The target was a GIY-YIG nuclease family protein from Chloroflexota.

Target sequence: MTAKGSYALVVRPERALEVQVGKLGLVQFPRGCYVYFGSALNGLDRRIQRHLQREKILRWHIDYLTSSAPVVEVWRIADGARWECVWARKAVEQAGVFVPARGFGSSDCRCHTHLVGLASRTRVNEFRRSLRKYGGAGGRGLDIRRTVL

Starting nanobody, numbered sequentially along the chain: EVQLVESGGGLVQPGGSLRLSCAASGFTFDDPFMSWVRQAPGKGLEWVATIFKDGDSKYYVDSVKGRFTISRDNAKKSLYLQMNSLRAEDTAVYYCARLKTVILASSKISDFAHRGQGTLVTVSS

The two are predicted to dock like this:
Amino acid sequence: MTAKGSYALVVRPERALEVQVGKLGLVQFPRGCYVYFGSALNGLDRRIQRHLQREKILRWHIDYLTSSAPVVEVWRIADGARWECVWARKAVEQAGVFVPARGFGSSDCRCHTHLVGLASRTRVNEFRRSLRKYGGAGGRGLDIRRTVL
Amino acid sequence: EVQLVESGGGLVQPGGSLRLSCAASGFTFDDPFMSWVRQAPGKGLEWVATIFKDGDSKYYVDSVKGRFTISRDNAKKSLYLQMNSLRAEDTAVYYCARLKTVILASSKISDFAHRGQGTLVTVSS
């Protein structure tokens, strides 16, 4: 699919990390599961594929994290809508969320962050399921596709 | 009913030490993290420290690194803050808190899920 859409990356470092993230400086990543939210104006699958590459020119904040820890899961929706800010705002409203750095991946919007940490995969699964309740016409949930890597 | 009760505050001279305690009840004390926040006179709330459930990860605002140590005892449902080398600018009401979100690179806090009534720490000669 080359259309535009929204995605989330689930990143799971094997241990706590401390990484220099561009102009954000030294960022601490406690042990946990991280969810990053993004959108692609075209080439949704190409954008996701780039994020899965280990070796790349570091351009975005997320690149510094994905170079240090694997992406273990991808959520995507190719409905042409930009969900990334909606998902990011809902994520920071969850209980038990930690934010490694304010402004991570959100320099061109009002969101606190587009990267959140959750302590467990159970919490990530609960959050993922909650995203469906803002679904399309007819009261159906959003068609968010999940790929476990 | 969730309750968080802080104790151990008091008056201390610069360079002194205090140990704050927080007794939790009304929940299982299995949140992913627990935090200390403080409010100096005439100022807003400031994040001080957070400890994760396993006790492995401890994070502090820069101004207290090396002087304060957060700890927890999950069996006793208790949270602690050991404060050494106290300075006048540490004067504040200290709160044990269940924060909804912790922002690790910022002294700002967003929302509490719950907090106690606080314990006053005064650092003065």
């Amino acid at each position: 699919m080359t259309a535009k859409g929204s995605y989330a990356l689930v990143v799971r470092p094997e241990r706590a990390l401390e990484v220099q993230v561009g102009k954000l400086g030294l960022v601490q990543f406690p042990r946990g599961c991280y969810v990053y939210f993004g959108s692609a104006l075209n080439g949704l699958d190409r954008r996701i594929q780039r994020h899965l590459q280990r070796e790349k020119i570091l351009r975005w904040h997320i690149d510094y994290l994905t170079s240090s820890a694997p992406v273990v899961e991808v959520w995507r929706i190719a409905d042409g809508a930009r969900w990334e800010c909606v998902w990011a705002r809902k994520a920071v409203e969850q209980a038990g969320v930690f934010v490694p750095a304010r402004g991570f991946g959100s320099s061109d919007c009002r969101c606190h962050t587009h990267l959140v940490g959750l302590a467990s995969r159970t919490r990530v699964n609960e959050f993922r399921r909650s995203l469906r309740k803002y679904g399309g016409a007819g009261g159906r949930g959003l068609d968010i596709r999940r790929t476990v890597l | 009913e969730v309750q968080l009760v802080e104790s151990g505050g008091g008056l201390v001279q610069p360079g002194g030490s205090l140990r704050l305690s927080c007794a939790a009840s009304g929940f299982t004390f299995d949140d992913p993290f627990m935090s200390w926040v403080r409010q100096a006179p005439g100022k807003g709330l400031e994040w001080v420290a957070t400890i994760f459930k396993d006790g492995d990860s401890k994070y502090y605002v820069d101004s207290v690194k090396g002087r304060f140590t957060i700890s927890r005892d999950n069996a006793k449902k208790s949270l602690y803050l050991q404060m050494n080398s106290l300075r006048a600018e540490d004067t504040a009401v200290y709160y044990c808190a269940r924060l909804k979100t912790v922002i690790l690179a910022s002294s700002k806090i967003s929302d509490f899920a719950h907090r106690g009534q606080g314990t006053l720490v005064t650092v003065s000669s």

Every structure and binding outcome here came from computation, and none from measurement.

## Round 1

The starting nanobody, the first template, received Pro32→Tyr in CDR1 and Val102→Phe and Leu104→Ile in CDR3. The variant scored far below it.

Pro32 had rested on target Ala119, whereas the longer Tyr32 packed against and hydrogen-bonded to target Arg123. Binder positions 102 and 104 kept their backbone hydrogen bonds to the target strand running from Val97 to Val99, and Ile104 still touched target Pro30 and Pro100. Binder Lys53 and Tyr59 even gained hydrogen bonds, so the contacts did not explain the drop.

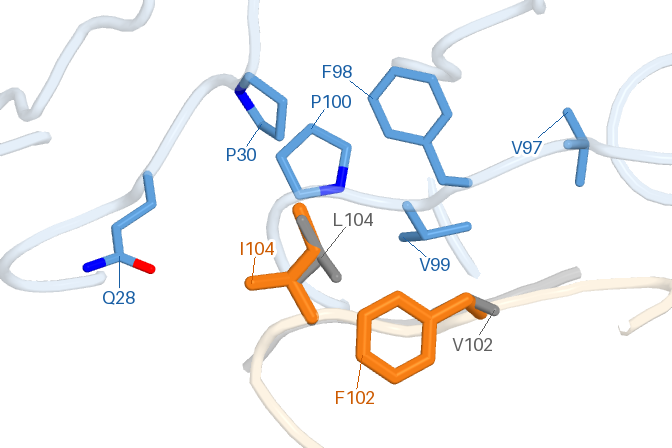
Leu104→Ile and Val102→Phe near target Pro30 and Val97 to Pro100, with old side chains gray, new ones orange and target residues blue. Each close-up shows one of several predicted models, with close polar atoms joined by dashes; the text follows the consensus of the predictions, so the two can differ.

## Round 2

Phe33→Met in CDR1 and Leu104→Glu were together predicted to be very harmful.

Phe33 had covered target Gly96, Val97 and Phe98, and Leu104 had lain against target Pro30 and Pro100. The variant could not be placed reliably, so its contacts were unknown. Losing a flat ring and bringing a charge onto this nonpolar surface were both plausible costs.

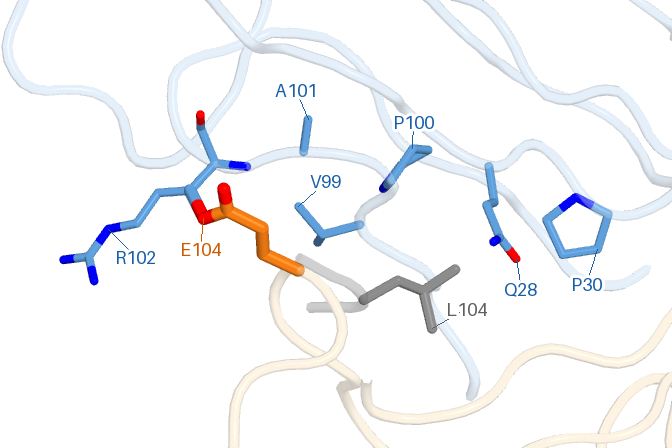
Leu104→Glu beside target Pro30, Val99, Pro100 and Arg102.

## Round 3

With Pro32→Tyr, Tyr59→Asn in CDR2 and Ile103→Val in CDR3, the nanobody was expected to be a much weaker binder than the template.

In the template, Pro32 met target Ala119, Tyr59 met target Gln28 and Pro30, and Ile103 met target Val99. No dependable complex emerged after the edits. The shorter Asn and Val may have given up useful packing, but neither was tested alone.

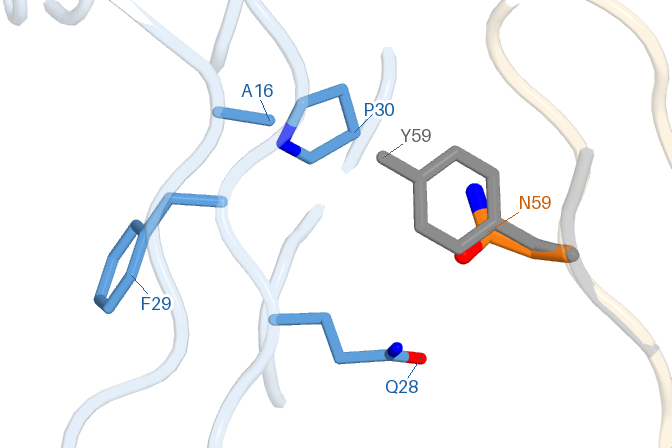
Tyr59→Asn, laid onto the template's pose, near target Gln28, Phe29 and Pro30.

## Round 4

Pairing Phe33→Tyr with Ser57→Tyr in CDR2 gave a design that scored far below the template.

Ser57 had made no lasting contact, while Phe33 had sat directly on target Gly96 to Phe98. The new binding geometry was uncertain. A hydroxyl at 33 might have been costly to bury, or a large ring at 57 hard to accommodate.

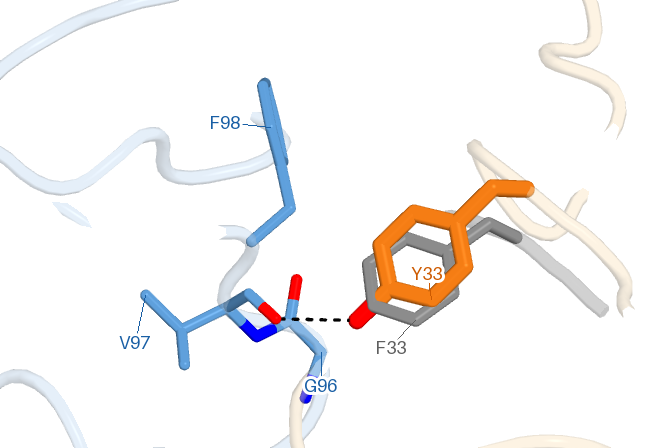
Phe33→Tyr with target Gly96, Val97 and Phe98.

## Round 5

Tyr59→Asp came with Lys100→Pro in CDR3, a combination predicted to do great harm.

The backbone of Lys100 had hydrogen-bonded to that of target Gly96 and Val97. Proline lacks an amide hydrogen and restricts backbone shape, so it may have disrupted this pairing. Asp59 also removed the ring that had leaned on target Gln28 and Pro30. Without a trustworthy model of the variant, both explanations remained inferences.

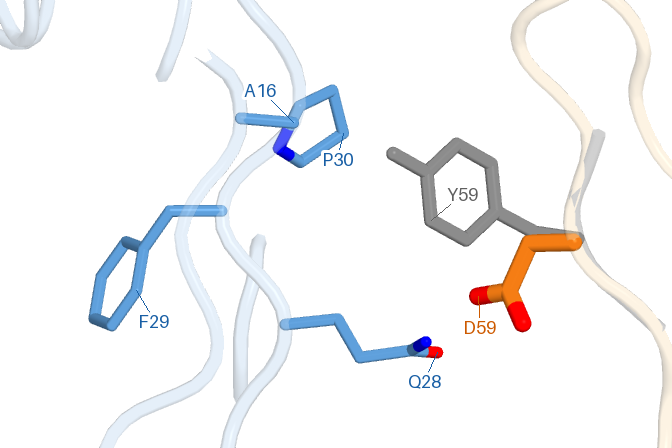
Tyr59→Asp, superimposed on the template's pose, with target Gln28, Phe29 and Pro30.

## Round 6

The edits were Pro32→Tyr, Ser57→Thr and Ile103→Tyr, and the result scored far below the template.

Large rings replaced the side chains that had touched target Ala119 and Val99, while the small change at binder position 57 involved no established contact. The prediction did not settle on a binding mode, and no single edit could be blamed.

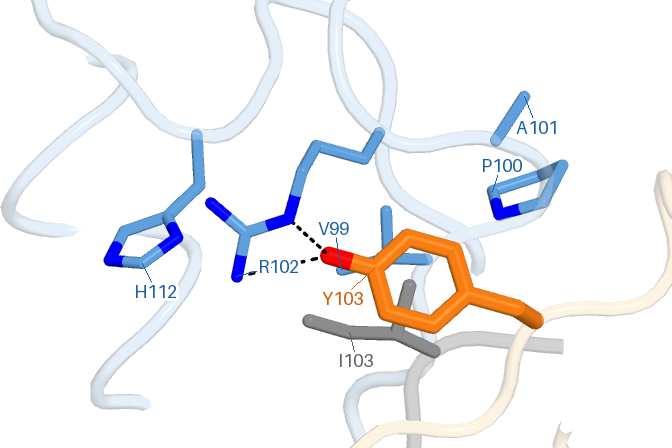
Ile103→Tyr near target Val99, Arg102 and His112.

## Round 7

A much weaker binder was expected from Tyr59→Trp, Leu104→Met and Ala105→Leu.

Tyr59 and Leu104 had both touched target Pro30, whereas Ala105 in CDR3 had no steady partner. Reshaping both side chains around that proline may have spoiled the fit, even though the replacements were hydrophobic. The variant's placement was too doubtful to check this.

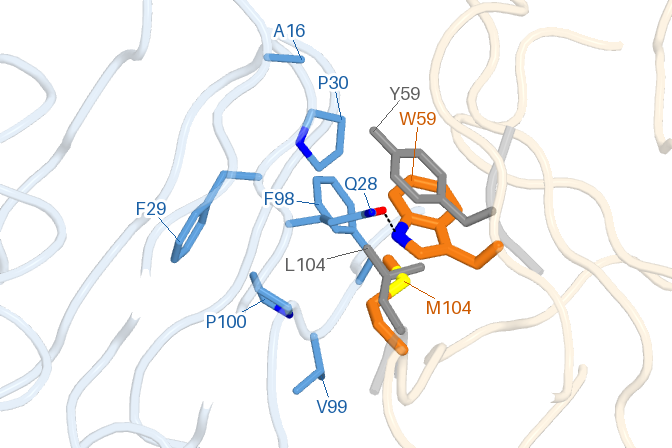
Leu104→Met and Tyr59→Trp around target Gln28, Pro30, Phe98 and Pro100.

## Round 8

Phe33→Asp with Ile103→Ala was predicted to be strongly harmful, leaving the starting design as the template.

Asp put a small, charged group where a ring had covered target Gly96 to Phe98, and Ala removed most of the side chain that had met target Val99. No convincing complex was found, consistent with a loss of nonpolar packing along the target strand.

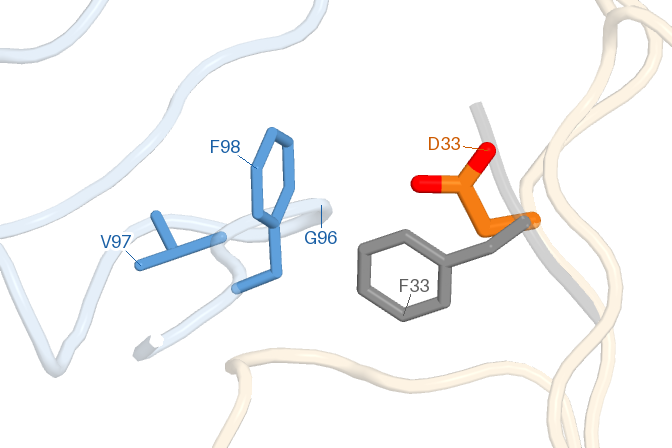
Phe33→Asp, laid onto the template's pose, beside target Gly96, Val97 and Phe98.

## Round 9

Ile103→Tyr and Ala113→Asp, both in CDR3, were together predicted to be helpful.

Tyr103 kept the contact that Ile had made with target Val99 and also reached target His112. Asp113 only grazed target Ala95, where Ala113 had made no steady contact. Elsewhere, binder Asp54 gained a salt bridge to target Arg31, and binder Lys108 met target His112.

A ring spanning a nonpolar residue and a histidine offered a plausible explanation. However, Tyr103 had also been part of the poor round 6 variant, so any benefit seemed to depend on the accompanying edits. Both edits entered the template.

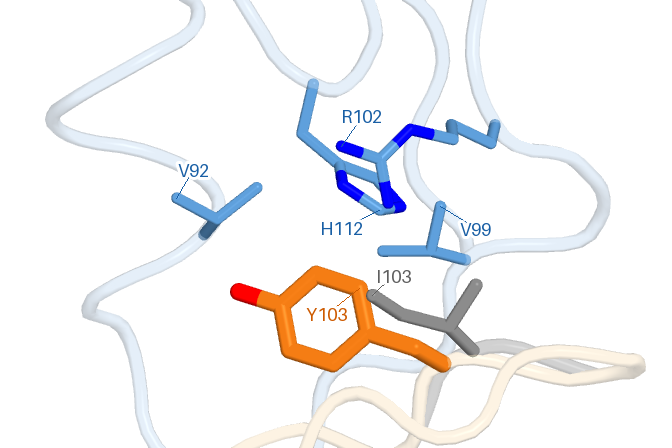
Ile103→Tyr among target Val92, Val99, Arg102 and His112.

## Round 10

Adding Phe33→Tyr and Leu104→Phe produced a variant that scored far below the new template.

Tyr33 stayed on target Gly96 and Phe98 but exchanged packing on target Val97 for a hydrogen bond to its backbone. Phe104 kept its backbone bond to target Val99 and its contact with target Pro30, while touching target Phe98 in place of Pro100. Binder Lys108 lost target His112. The added hydrogen bond apparently did not make up for the altered packing.

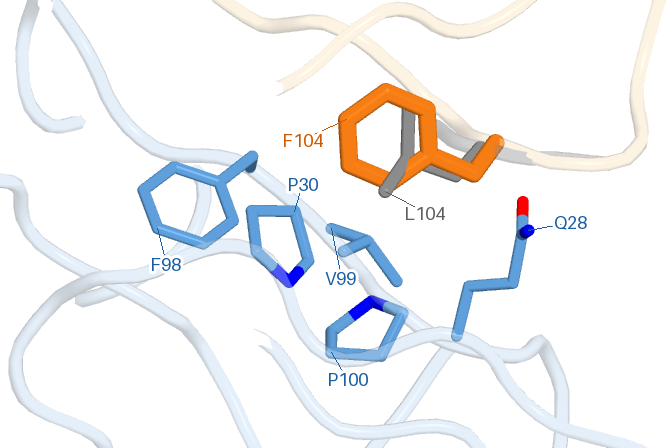
Leu104→Phe with target Pro30, Phe98, Val99 and Pro100.

## Round 11

The neighbouring CDR3 edits Thr101→Tyr and Val102→Phe were expected to make a far weaker binder.

Thr101 had hydrogen-bonded to the backbone of target Val92 and Gln94 while resting on target Val97, and Val102 had paired with the target strand through its backbone. The variant had no well-defined position. Tyrosine carries its hydroxyl much farther out than threonine does, so it probably could not reproduce the short-range bonds at 101.

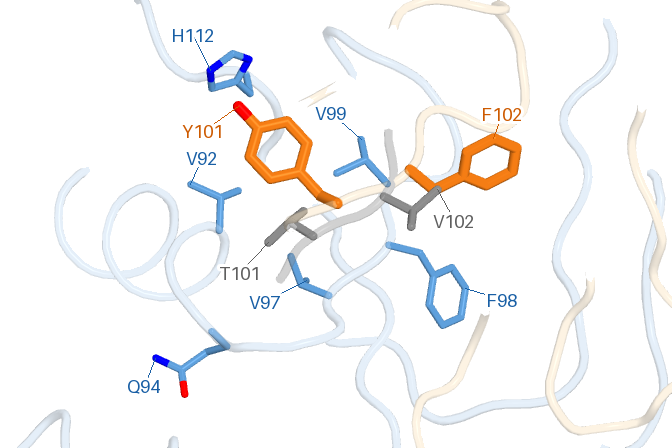
Thr101→Tyr and Val102→Phe near target Val92, Gln94 and Val97 to Val99.

## Round 12

Phe52→Met in CDR2 and Lys100→Glu were predicted to be very harmful as a pair.

Phe52 had packed against target Pro30 and Phe98, surfaces that may suit a rigid ring better than a flexible methionine. Lys100 had bonded through its backbone, which Glu could in principle also do, although the charge was reversed. With no reliable complex, the cause stayed open.

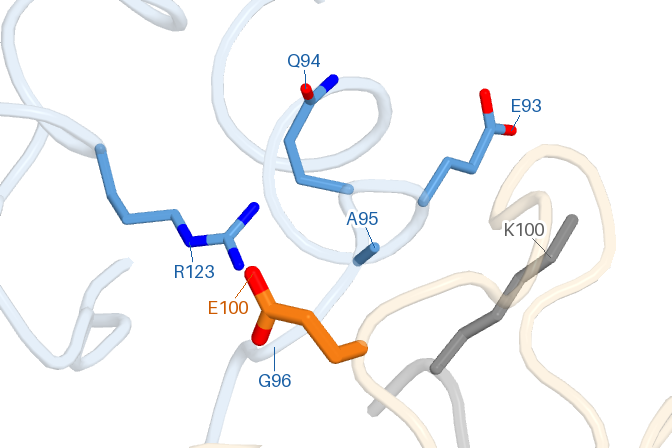
Lys100→Glu, overlaid on the template's pose, near target Glu93 to Gly96 and Arg123.

## Round 13

After Pro32→Arg, Phe52→Tyr and Leu104→Ile, the design scored far below the template.

Pro32 had touched target Ala119, and both Phe52 and Leu104 had touched target Pro30. The new contacts could not be established. Arg32 may have brought a like charge near target Arg123, or the hydroxyl of Tyr52 may have fitted poorly against target Pro30 and Phe98.

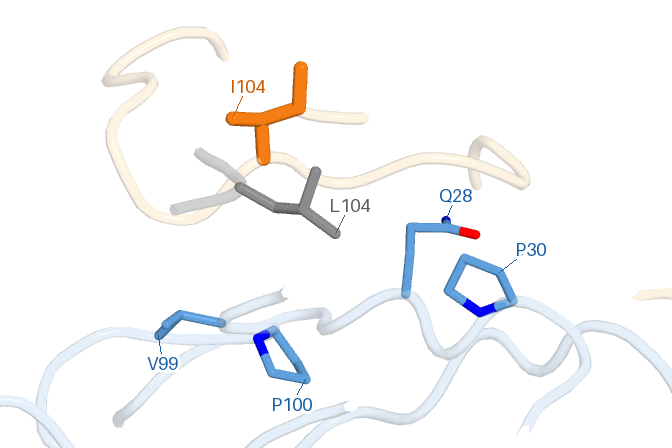
Leu104→Ile beside target Gln28, Pro30, Val99 and Pro100.

## Round 14

Val102→Leu and Leu104→Val were expected to give a weaker binder, though the drop was smaller than the earlier ones.

Both positions kept their backbone bonds and picked up contact with target Phe98, and Val104 also packed against target Val99. The losses lay elsewhere. Binder Asp54 lost its salt bridge to target Arg31, Thr101 its bond to target Gln94, and Tyr103 its contact with target His112. Extra local packing may thus have come at the expense of the wider interface.

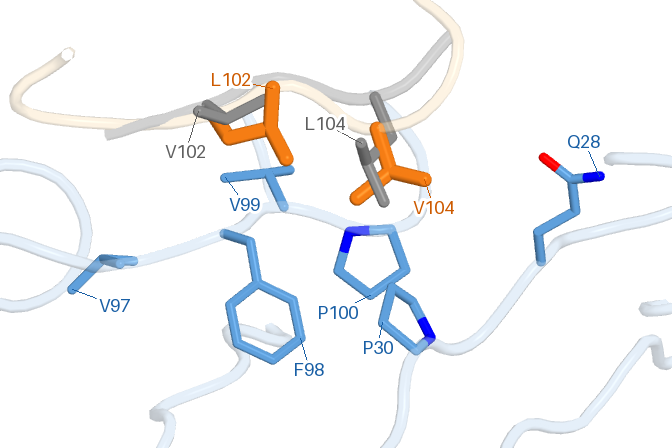
Leu104→Val and Val102→Leu with target Pro30 and Val97 to Pro100.

## Round 15

Pro32→Tyr, Ser57→Thr and Val102→Phe were combined, and the variant scored above the template.

Tyr32 exchanged proline's contact with target Ala119 for a broader one across target Ala95, Gly96 and Arg123. Thr57 brushed target Pro30, and Phe102 preserved the backbone pairing. Binder Asp31 gained a hydrogen bond to target Ser120 and packing on target Arg123, and binder Lys53 reached target Ala119. These gains apparently outweighed the loss of binder Asp54's salt bridge and of Tyr59's packing on target Gln28 and Pro30.

Each edit had already appeared in a poorly scoring variant. Indeed, this design differed from that of round 6 only by Phe102 and Asp113, a sign of how much context mattered. All three edits were carried forward.

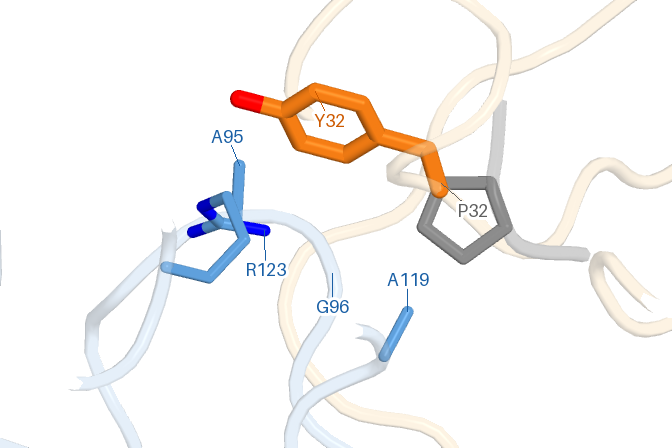
Pro32→Tyr among target Ala95, Gly96, Ala119 and Arg123.

## Round 16

Considerable harm was predicted for Phe52→Tyr with Tyr103→Thr, which scored far below the template.

By now Tyr103 packed against target Val99, Arg102 and His112 and hydrogen-bonded to that histidine, a reach threonine was unlikely to match. As in round 13, Tyr52 added a hydroxyl to the ring that had met target Pro30 and Phe98. The variant could not be positioned with confidence, and either edit might have been responsible.

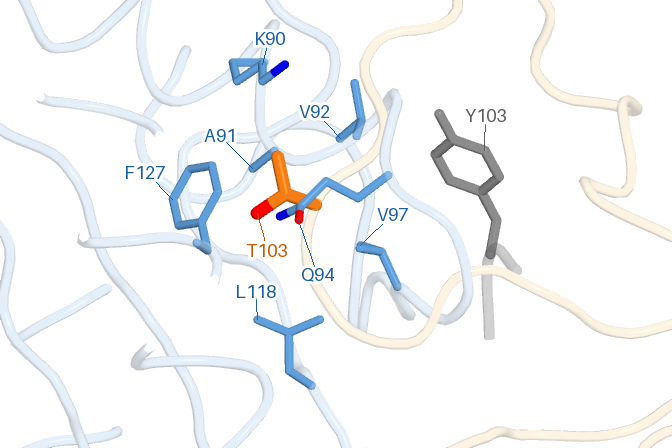
Tyr103→Thr, laid onto the template's pose, with target residues including Val92, Gln94 and Val97.

## Round 17

With Lys53→Gln in CDR2 and Leu104→Ile, the nanobody was expected to be a stronger binder.

Gln53 kept lysine's contact with target Ala119, and its amide added a hydrogen bond to the backbone of target Arg31. Ile104 had the same partners as Leu in the template: target Pro30, Phe98, Val99 and Pro100. Nearby, binder Thr57 settled onto target Pro30, Tyr59 hydrogen-bonded to target Gln28, and Ala105 extended the backbone pairing to target Pro100.

The new hydrogen bonds may have explained the gain. Ile104 had been in poor variants in rounds 1 and 13 and could not be credited alone. Both edits joined the template.

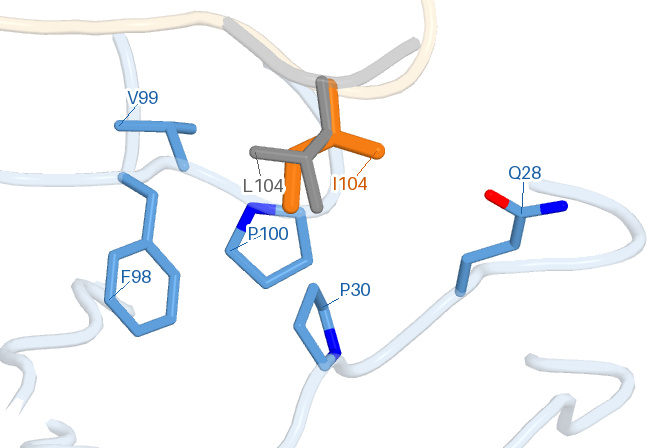
Leu104→Ile with target Gln28, Pro30 and Phe98 to Pro100.

## Round 18

Gln53→Met together with Thr101→Tyr was predicted to be very harmful, and neither was kept.

Met53 packed against target Phe98 and Ala119 but lost the bond to the backbone of target Arg31. Tyr101 touched target Val92 and Val97 but lost the bond to the Val92 backbone. Although binder Tyr103 regained packing on target Arg102 and His112, the added packing seemed a poor exchange for those hydrogen bonds.

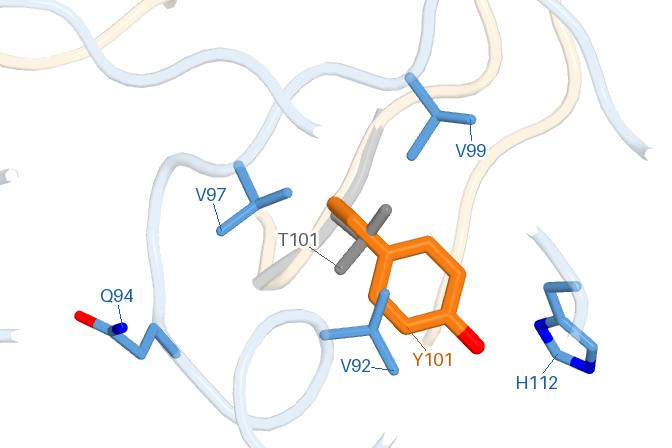
Thr101→Tyr near target Val92, Gln94, Val97 and His112.

## What the predictions favored

The best design came from round 17 and scored far above the start. It carried Pro32→Tyr, Lys53→Gln, Ser57→Thr, Val102→Phe, Ile103→Tyr, Leu104→Ile and Ala113→Asp, and its interface was predicted with confidence.

Final sequence: EVQLVESGGGLVQPGGSLRLSCAASGFTFDDYFMSWVRQAPGKGLEWVATIFQDGDTKYYVDSVKGRFTISRDNAKKSLYLQMNSLRAEDTAVYYCARLKTFYIASSKISDFDHRGQGTLVTVSS

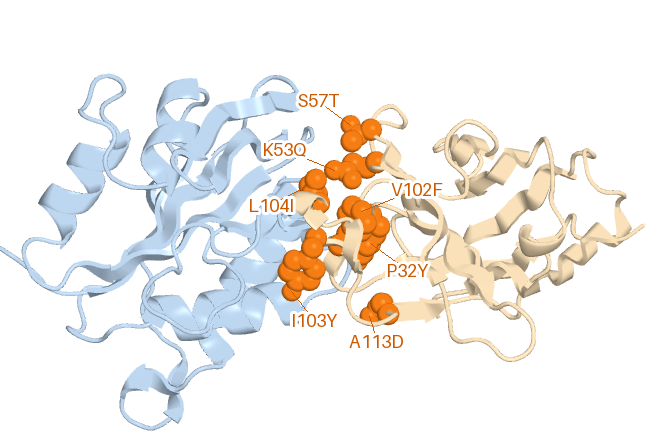
The final complex, with the target pale blue, the binder pale orange and side chains that differ from the start as orange spheres.

The predictions favored a CDR3 whose backbone, at positions 99, 100, 102, 104 and 105, paired with the target stretch from Gly96 to Pro100. Along it, the preferred side chains were a short hydroxyl-bearing Thr at 101, a Tyr at 103 long enough to reach target His112, and a branched hydrophobic Leu or Ile at 104 against target Pro30 and Pro100. Position 102 could keep its backbone bonds as Val, Leu or Phe.

Beside this pairing, binder Phe33 and Phe52 covered the nonpolar surface around target Phe98, and every variant that changed either scored far lower. At the edges, the best design used an aromatic Tyr32 against target Ala95, Gly96 and Arg123, a small Thr57 against target Pro30, and hydrogen bonds from Asp31, Gln53 and Tyr59 to target Ser120, Arg31 and Gln28, respectively.

The predictions disfavored designs that replaced either of those phenylalanines, put proline at 100 or a bulky ring at 101, shortened 59 or 103, or placed a charge or an aromatic ring at 104. Because edits always came in groups, these preferences were inferred from combinations. The favored ones kept the backbone pairing and its nonpolar cover while adding hydrogen bonds around them.